User: The target is a YmaF family protein from Desulfosporosinus, possibly a single domain of it: MYYNSDILHVHKYCFPTTFDHGHSHRIIGVSSLGIRRGNTHVHCYRGITTVDNGHVHYYKGETGPAIHLPSGGHIHCYKGITTIEDRHRHAYEGTDYPSCP

The starting design is an antibody Fv: VH: QVQLVQSGAEVKKPGSSVKVSCKASGGTFSDMLISWVRQAPGQGLEWMGWIYPNNGVKNYAQKFQGRVIITADESSNTAYMELNSLKSEDTAVYYCAKLAEYEDYDDGTFRLDFLDIWGQGTMVTVSS VL: DIVLTQTPLSLPVSLGDQASISCRSSQSLLDDYGDNNLHWYLQKPGQSPKLLIYKASNRFSGVPDRFSGSGSGTDFTLKISRVEAEDLGVYFCSQIGRSLRTTFGAGTKLELK

How does it sit?

Model: Every structure and binding change here is a computer prediction, with nothing measured. Numbering is sequential along each chain, and antibody residues are marked heavy or light.

Heavy W50 and Y52 of CDR-H2 rest around target I48, while heavy F110, R111 and L112 of CDR-H3 surround target Y58. Heavy E101 and R111 form salt bridges with target R46 and E85, and light R98 and D32 with target D86 and R87. This design is our first template, the best so far, against which a variant is compared.

User: Heavy D31 rests on target R46, heavy N54 grazes the strand around target G29, and heavy F110 lies against target R46, G47 and Y58. Characterise the predicted outcome of heavy D31→K/N54→K/F110→Y.

Model: Greatly impaired binding, with no reliable pose predicted. Two lysines near target R46 may be repelled, or the tyrosine hydroxyl may not fit, but the effects cannot be separated.

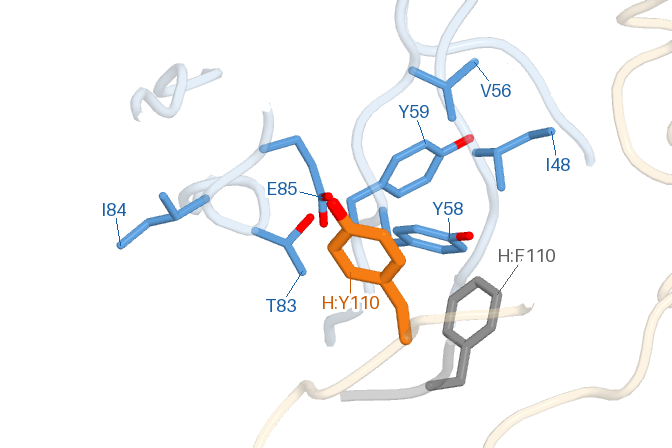
Heavy F110→Y overlaid on the template's pose near target I48, V56 and Y58, with the old side chain gray, the new one orange and target residues blue. The close-ups each come from a single predicted structure, whose polar contacts are dashed; only those that persist from model to model count as bonds in the text.

User: Heavy V57 touches target T50, heavy L112 meets target Y58 through packing and a backbone hydrogen bond, and light D35 has no steady contact. True or false: heavy V57→I/L112→F with light D35→N is predicted to bind less tightly than the template.

Model: False; it is predicted to bind more tightly and becomes the template. Heavy I57 keeps target T50, heavy F112 adds target I48 to its contacts, and light N35 stays clear. Fuller hydrophobic packing may help, though no single replacement can take the credit.

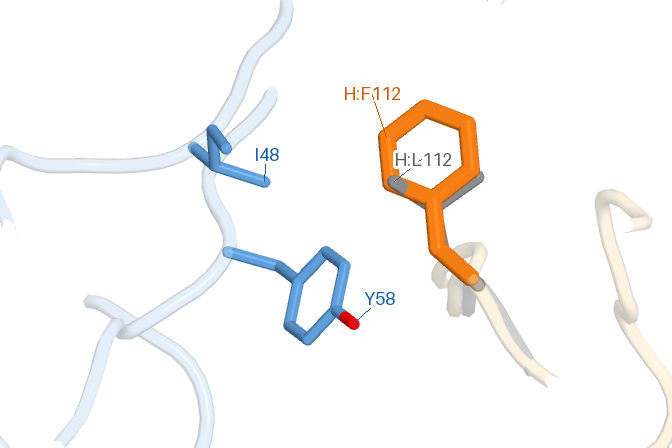
Heavy L112→F beside target I48 and Y58.

User: In this template, light R98 in CDR-L3 touches target H55, pairs backbones with target V56 and forms a salt bridge with target D86. Does light R98→I favour predicted binding or disfavour it?

Model: Disfavours it. The antibody takes a different pose, with the isoleucine against target N4. Losing the positive partner of target D86 probably removes an anchor.

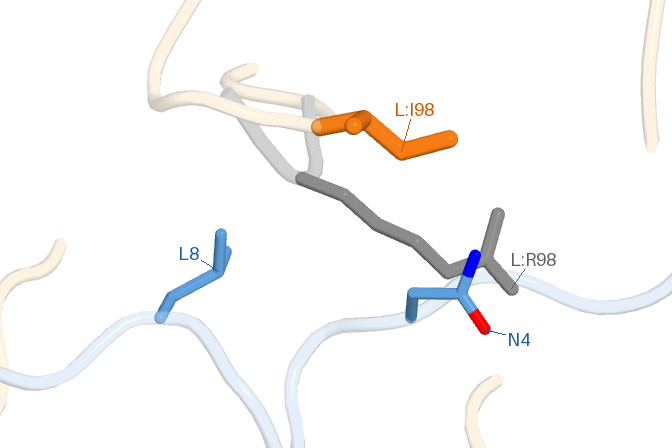
Light R98→I near target N4 and L8, with the template overlaid on the variant's pose.

User: Heavy D31 and N54 now only brush the target, while heavy R111 lies on target Y58 and T83 and pairs with target E85. What does heavy D31→F/N54→L/R111→S do to predicted binding?

Model: It weakens it severely, and no trustworthy pose emerges. Serine can supply neither arginine's reach nor its charge, although the two new hydrophobic side chains could also be responsible.

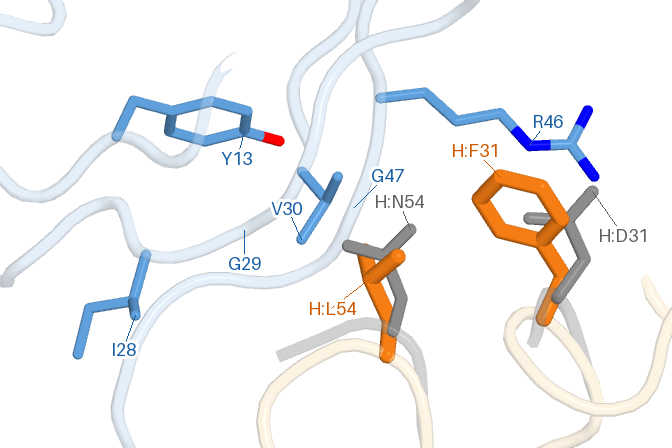
Heavy N54→L and D31→F near target I28, G29, V30 and R46.

User: Heavy F112 sits against target I48 and Y58. Relative to the template, is heavy F112→W a tighter or a looser binder in the model?

Model: Much looser in the model. Tryptophan still touches target Y58, but loses the backbone hydrogen bond and the contact with target I48. The salt bridge from heavy E101 to target R46 also goes, suggesting that the larger ring displaces CDR-H3.

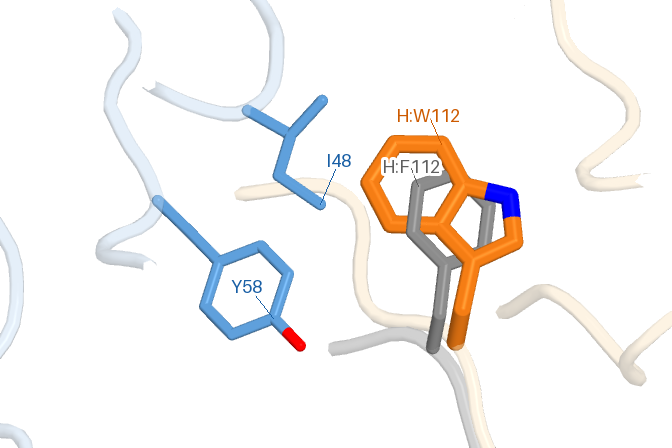
Heavy F112→W beside target I48 and Y58.

User: Back to light R98, which engages target H55, V56 and D86. Judge light R98→K: does predicted binding drop?

Model: No, it climbs, and this becomes the template. Lysine keeps all those contacts, including the salt bridge. Elsewhere, heavy N54 gains a hydrogen bond to the target V30 backbone, while light D32 loses some contacts. Keeping the charge probably preserves the pose, but the contacts do not clearly explain the gain.

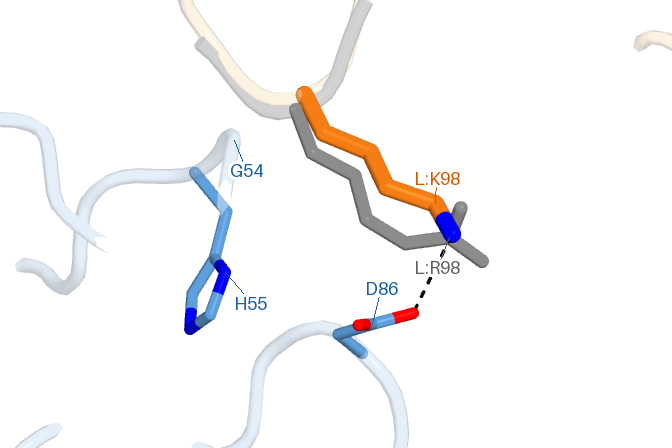
Light R98→K beside target G54, H55 and D86.

User: Light D32 pairs with target R87, light Y33 brushes target I84, and light K98 holds target H55, V56 and D86. Characterise the predicted outcome of light D32→T/Y33→F/K98→L.

Model: Strongly impaired binding is predicted. The pose shifts, bringing light T32 to target Y3 and D6, and light L98 to target N4. Removing both salt bridges to this target loop is a plausible cause.

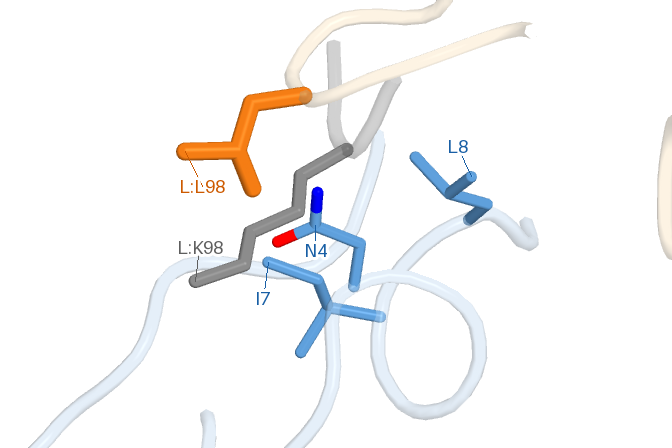
Light K98→L near target N4, I7 and L8, with the template overlaid on the variant's pose.

User: Heavy F112 still contacts target I48 and Y58. True or false: heavy F112→L is predicted to bind less tightly than the template.

Model: False; predicted binding is roughly equal, and the template keeps phenylalanine. Leucine gives up target I48 but retains both the packing and the hydrogen bond at target Y58. The ring therefore seems dispensable, and may not explain the earlier three-replacement gain.

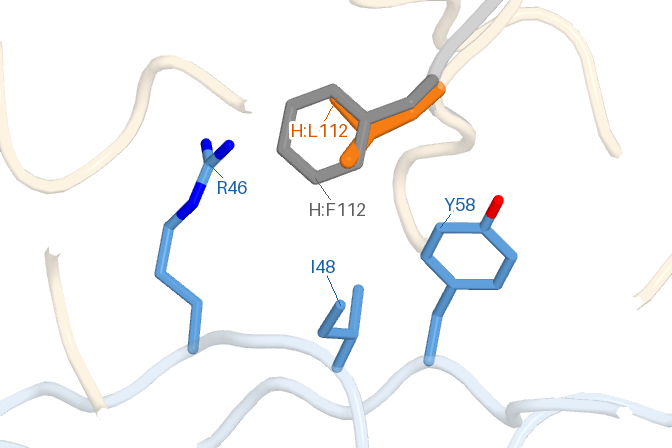
Heavy F112→L near target R46, I48 and Y58.

User: Heavy N55 in CDR-H2 touches target I28 and hydrogen-bonds to the backbones of target I28 and I48. Does heavy N55→G favour predicted binding or disfavour it?

Model: Favours it, giving a new template. Glycine gives up those bonds and barely reaches the target, but heavy I57 now packs against target I28, heavy N59 against target V51, and heavy D31 against target R46. A small, flexible residue may let its neighbours settle closer.

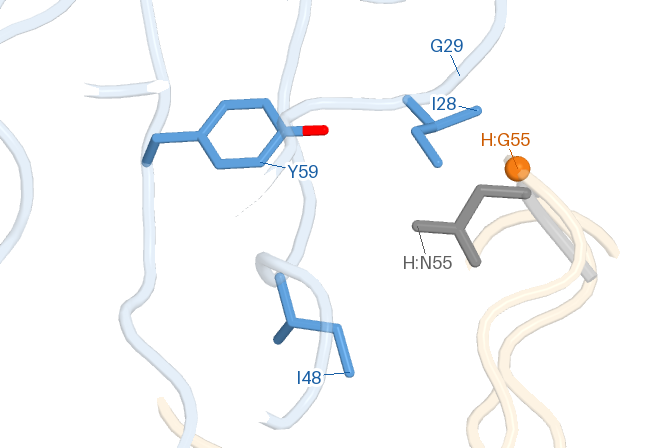
Heavy N55→G near target I28, G29 and I48.

User: Heavy F110 covers target R46, G47, I48 and Y58, heavy F112 shares the last two, and light L100 rests on target V56. What does heavy F110→S/F112→W with light L100→N do to predicted binding?

Model: It weakens it greatly. The pose changes, and all three new residues land around target D6 to V10. The hydrophobic contacts holding the original site are probably too disrupted, and the tryptophan is already unfavourable alone.

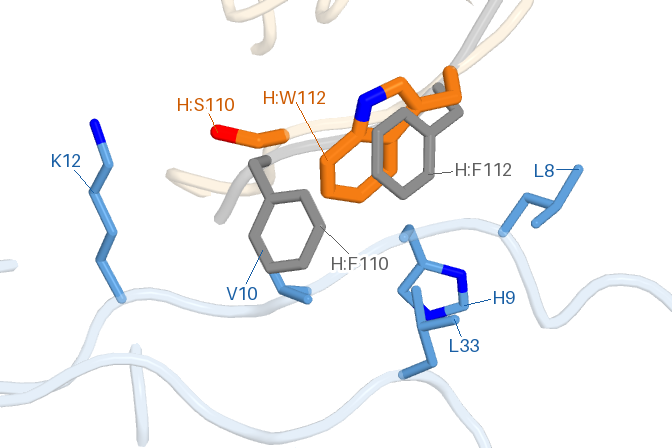
Heavy F112→W and F110→S near target L8, H9 and V10, with the template overlaid on the variant's pose.

User: Take heavy F112 again, on target I48 and Y58. Is heavy F112→I predicted to be a tighter or a looser binder than the template?

Model: Looser, by prediction. Isoleucine makes no lasting target contact. Since leucine is tolerated, shape seems to matter: branching next to the backbone may hinder the approach to target Y58.

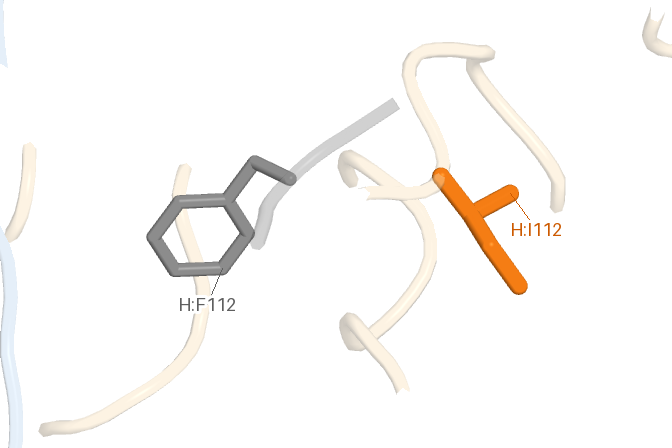
Heavy F112→I with the template overlaid on the variant's pose and no target residue near enough to draw.

User: Heavy L33 in CDR-H1 just grazes target I48. Judge heavy L33→W: does predicted binding drop?

Model: Yes, it drops. Tryptophan reaches target I48 and Y58, but heavy F112 loses target I48, and light K98 loses its backbone bond with target V56. The ring seems to crowd an already occupied patch.

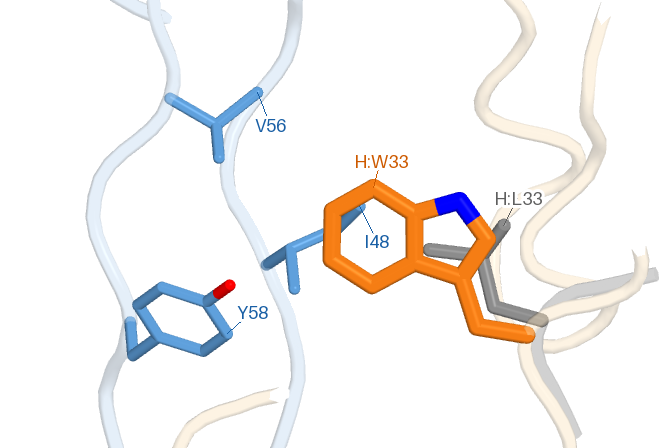
Heavy L33→W beside target I48, V56 and Y58.

User: Heavy W50 spans target I48, V51 and V56, heavy G55 skims target I28 and G29, and heavy E103 skims target K60. Characterise the predicted outcome of heavy W50→Y/G55→D/E103→W.

Model: Heavily impaired binding is predicted. Heavy D55 and W103 touch target I28 and K60, but heavy Y50 only brushes target V51, and heavy I57 and N59 lose the packing they gained with glycine. Thinner hydrophobic cover may contribute, as may heavy D107 coming near the like-charged target E85.

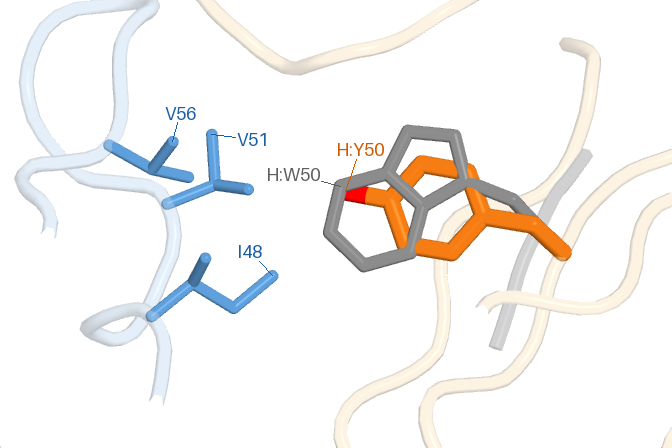
Heavy W50→Y beside target I48, V51 and V56.

User: Heavy L33 grazes target I48, the heavy G108 backbone bonds to target K60, and heavy F110 covers target R46 to I48 and Y58. True or false: heavy L33→I/G108→S/F110→S is predicted to bind less tightly than the template.

Model: True, it is predicted to bind far less tightly. Heavy I33 and S108 keep their predecessors' contacts, whereas heavy S110 hardly reaches target R46 and Y58. The missing ring is the likeliest cause, though it is not isolated here.

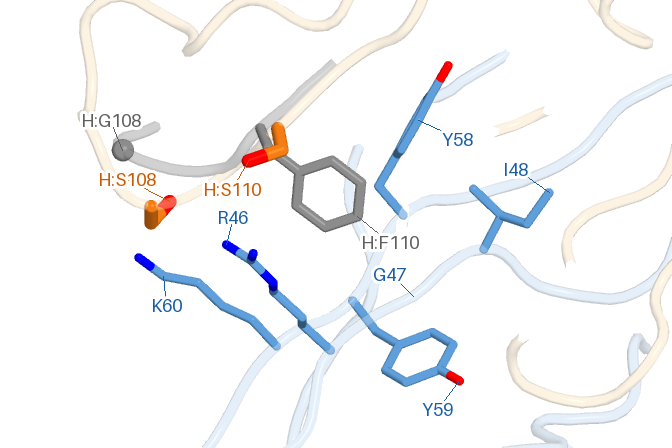
Heavy F110→S and G108→S near target R46, Y58 and K60.

User: Now heavy F110 alone, with those same contacts. Does heavy F110→I favour predicted binding or disfavour it?

Model: Strongly disfavours it. The pose shifts, isoleucine ends up at target V10 and K12, and heavy E101 loses its salt bridge. Hydrophobicity alone appears insufficient; a flat ring probably suits the surface over target G47, which has no side chain.

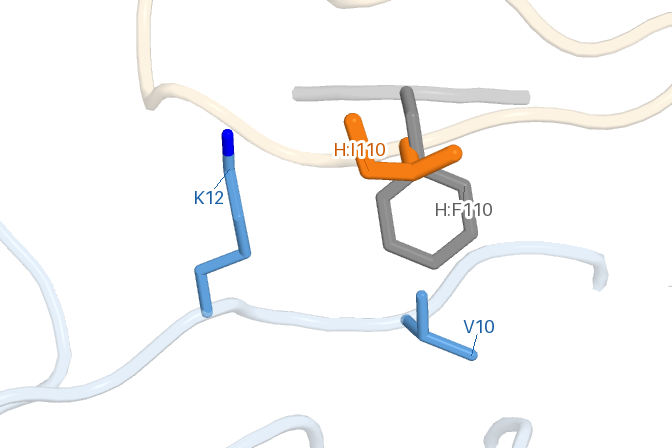
Heavy F110→I near target V10 and K12, with the template overlaid on the variant's pose.

User: Heavy T109 leans on target T83. What does heavy T109→E do to predicted binding?

Model: Nothing notable; predicted binding holds steady and the template stays. Glutamate keeps target T83 and adds a salt bridge to target K60, but heavy F110 loses target G47 and heavy D31 loses target R46. These changes may cancel out.

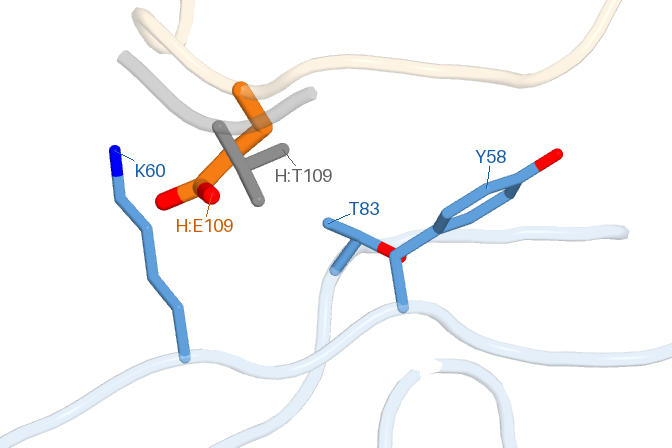
Heavy T109→E near target Y58, K60 and T83.

User: Heavy W50 lies across target I48, V51 and V56. Is heavy W50→R predicted to be a tighter or a looser binder than the template?

Model: Looser, by prediction. The pose shifts, and arginine merely grazes target L33. A flexible, charged side chain is probably a poor substitute for a broad ring on this hydrophobic patch.

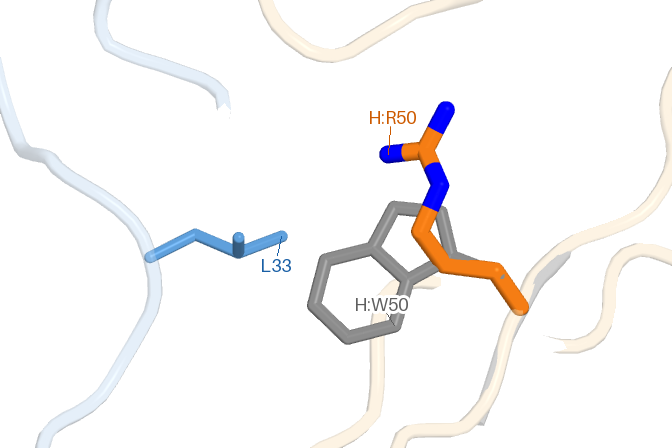
Heavy W50→R near target L33, with the template overlaid on the variant's pose.

User: Which design comes out best, and what does this target want?

Model: The best carries heavy N55→G/V57→I/L112→F and light D35→N/R98→K. It has a confidently modelled interface and is predicted to bind far better than the start: VH: QVQLVQSGAEVKKPGSSVKVSCKASGGTFSDMLISWVRQAPGQGLEWMGWIYPNGGIKNYAQKFQGRVIITADESSNTAYMELNSLKSEDTAVYYCAKLAEYEDYDDGTFRFDFLDIWGQGTMVTVSS VL: DIVLTQTPLSLPVSLGDQASISCRSSQSLLDDYGNNNLHWYLQKPGQSPKLLIYKASNRFSGVPDRFSGSGSGTDFTLKISRVEAEDLGVYFCSQIGKSLRTTFGAGTKLELK

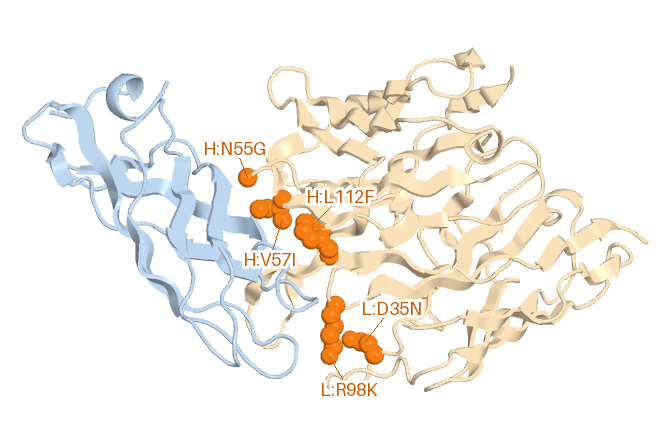
The final complex, with the target pale blue, the antibody pale orange and side chains that differ from the start as orange spheres.

The predictions favour closely fitted hydrophobic cover over target G47, I48, V51, V56 and Y58: tryptophan at heavy 50, phenylalanine at heavy 110, and phenylalanine or leucine at heavy 112. They prefer glycine to asparagine at heavy 55, and a positive charge facing target D86 at light 98, with lysine ahead of arginine. The salt bridges from heavy E101 and R111 to target R46 and E85 persist in the best design, though neither is tested alone.

They disfavour tryptophan at heavy 33 or 112, isoleucine at heavy 110 or 112, arginine at heavy 50 and a hydrophobic residue at light 98. On this surface, an added contact seems worth little if it unsettles its neighbours.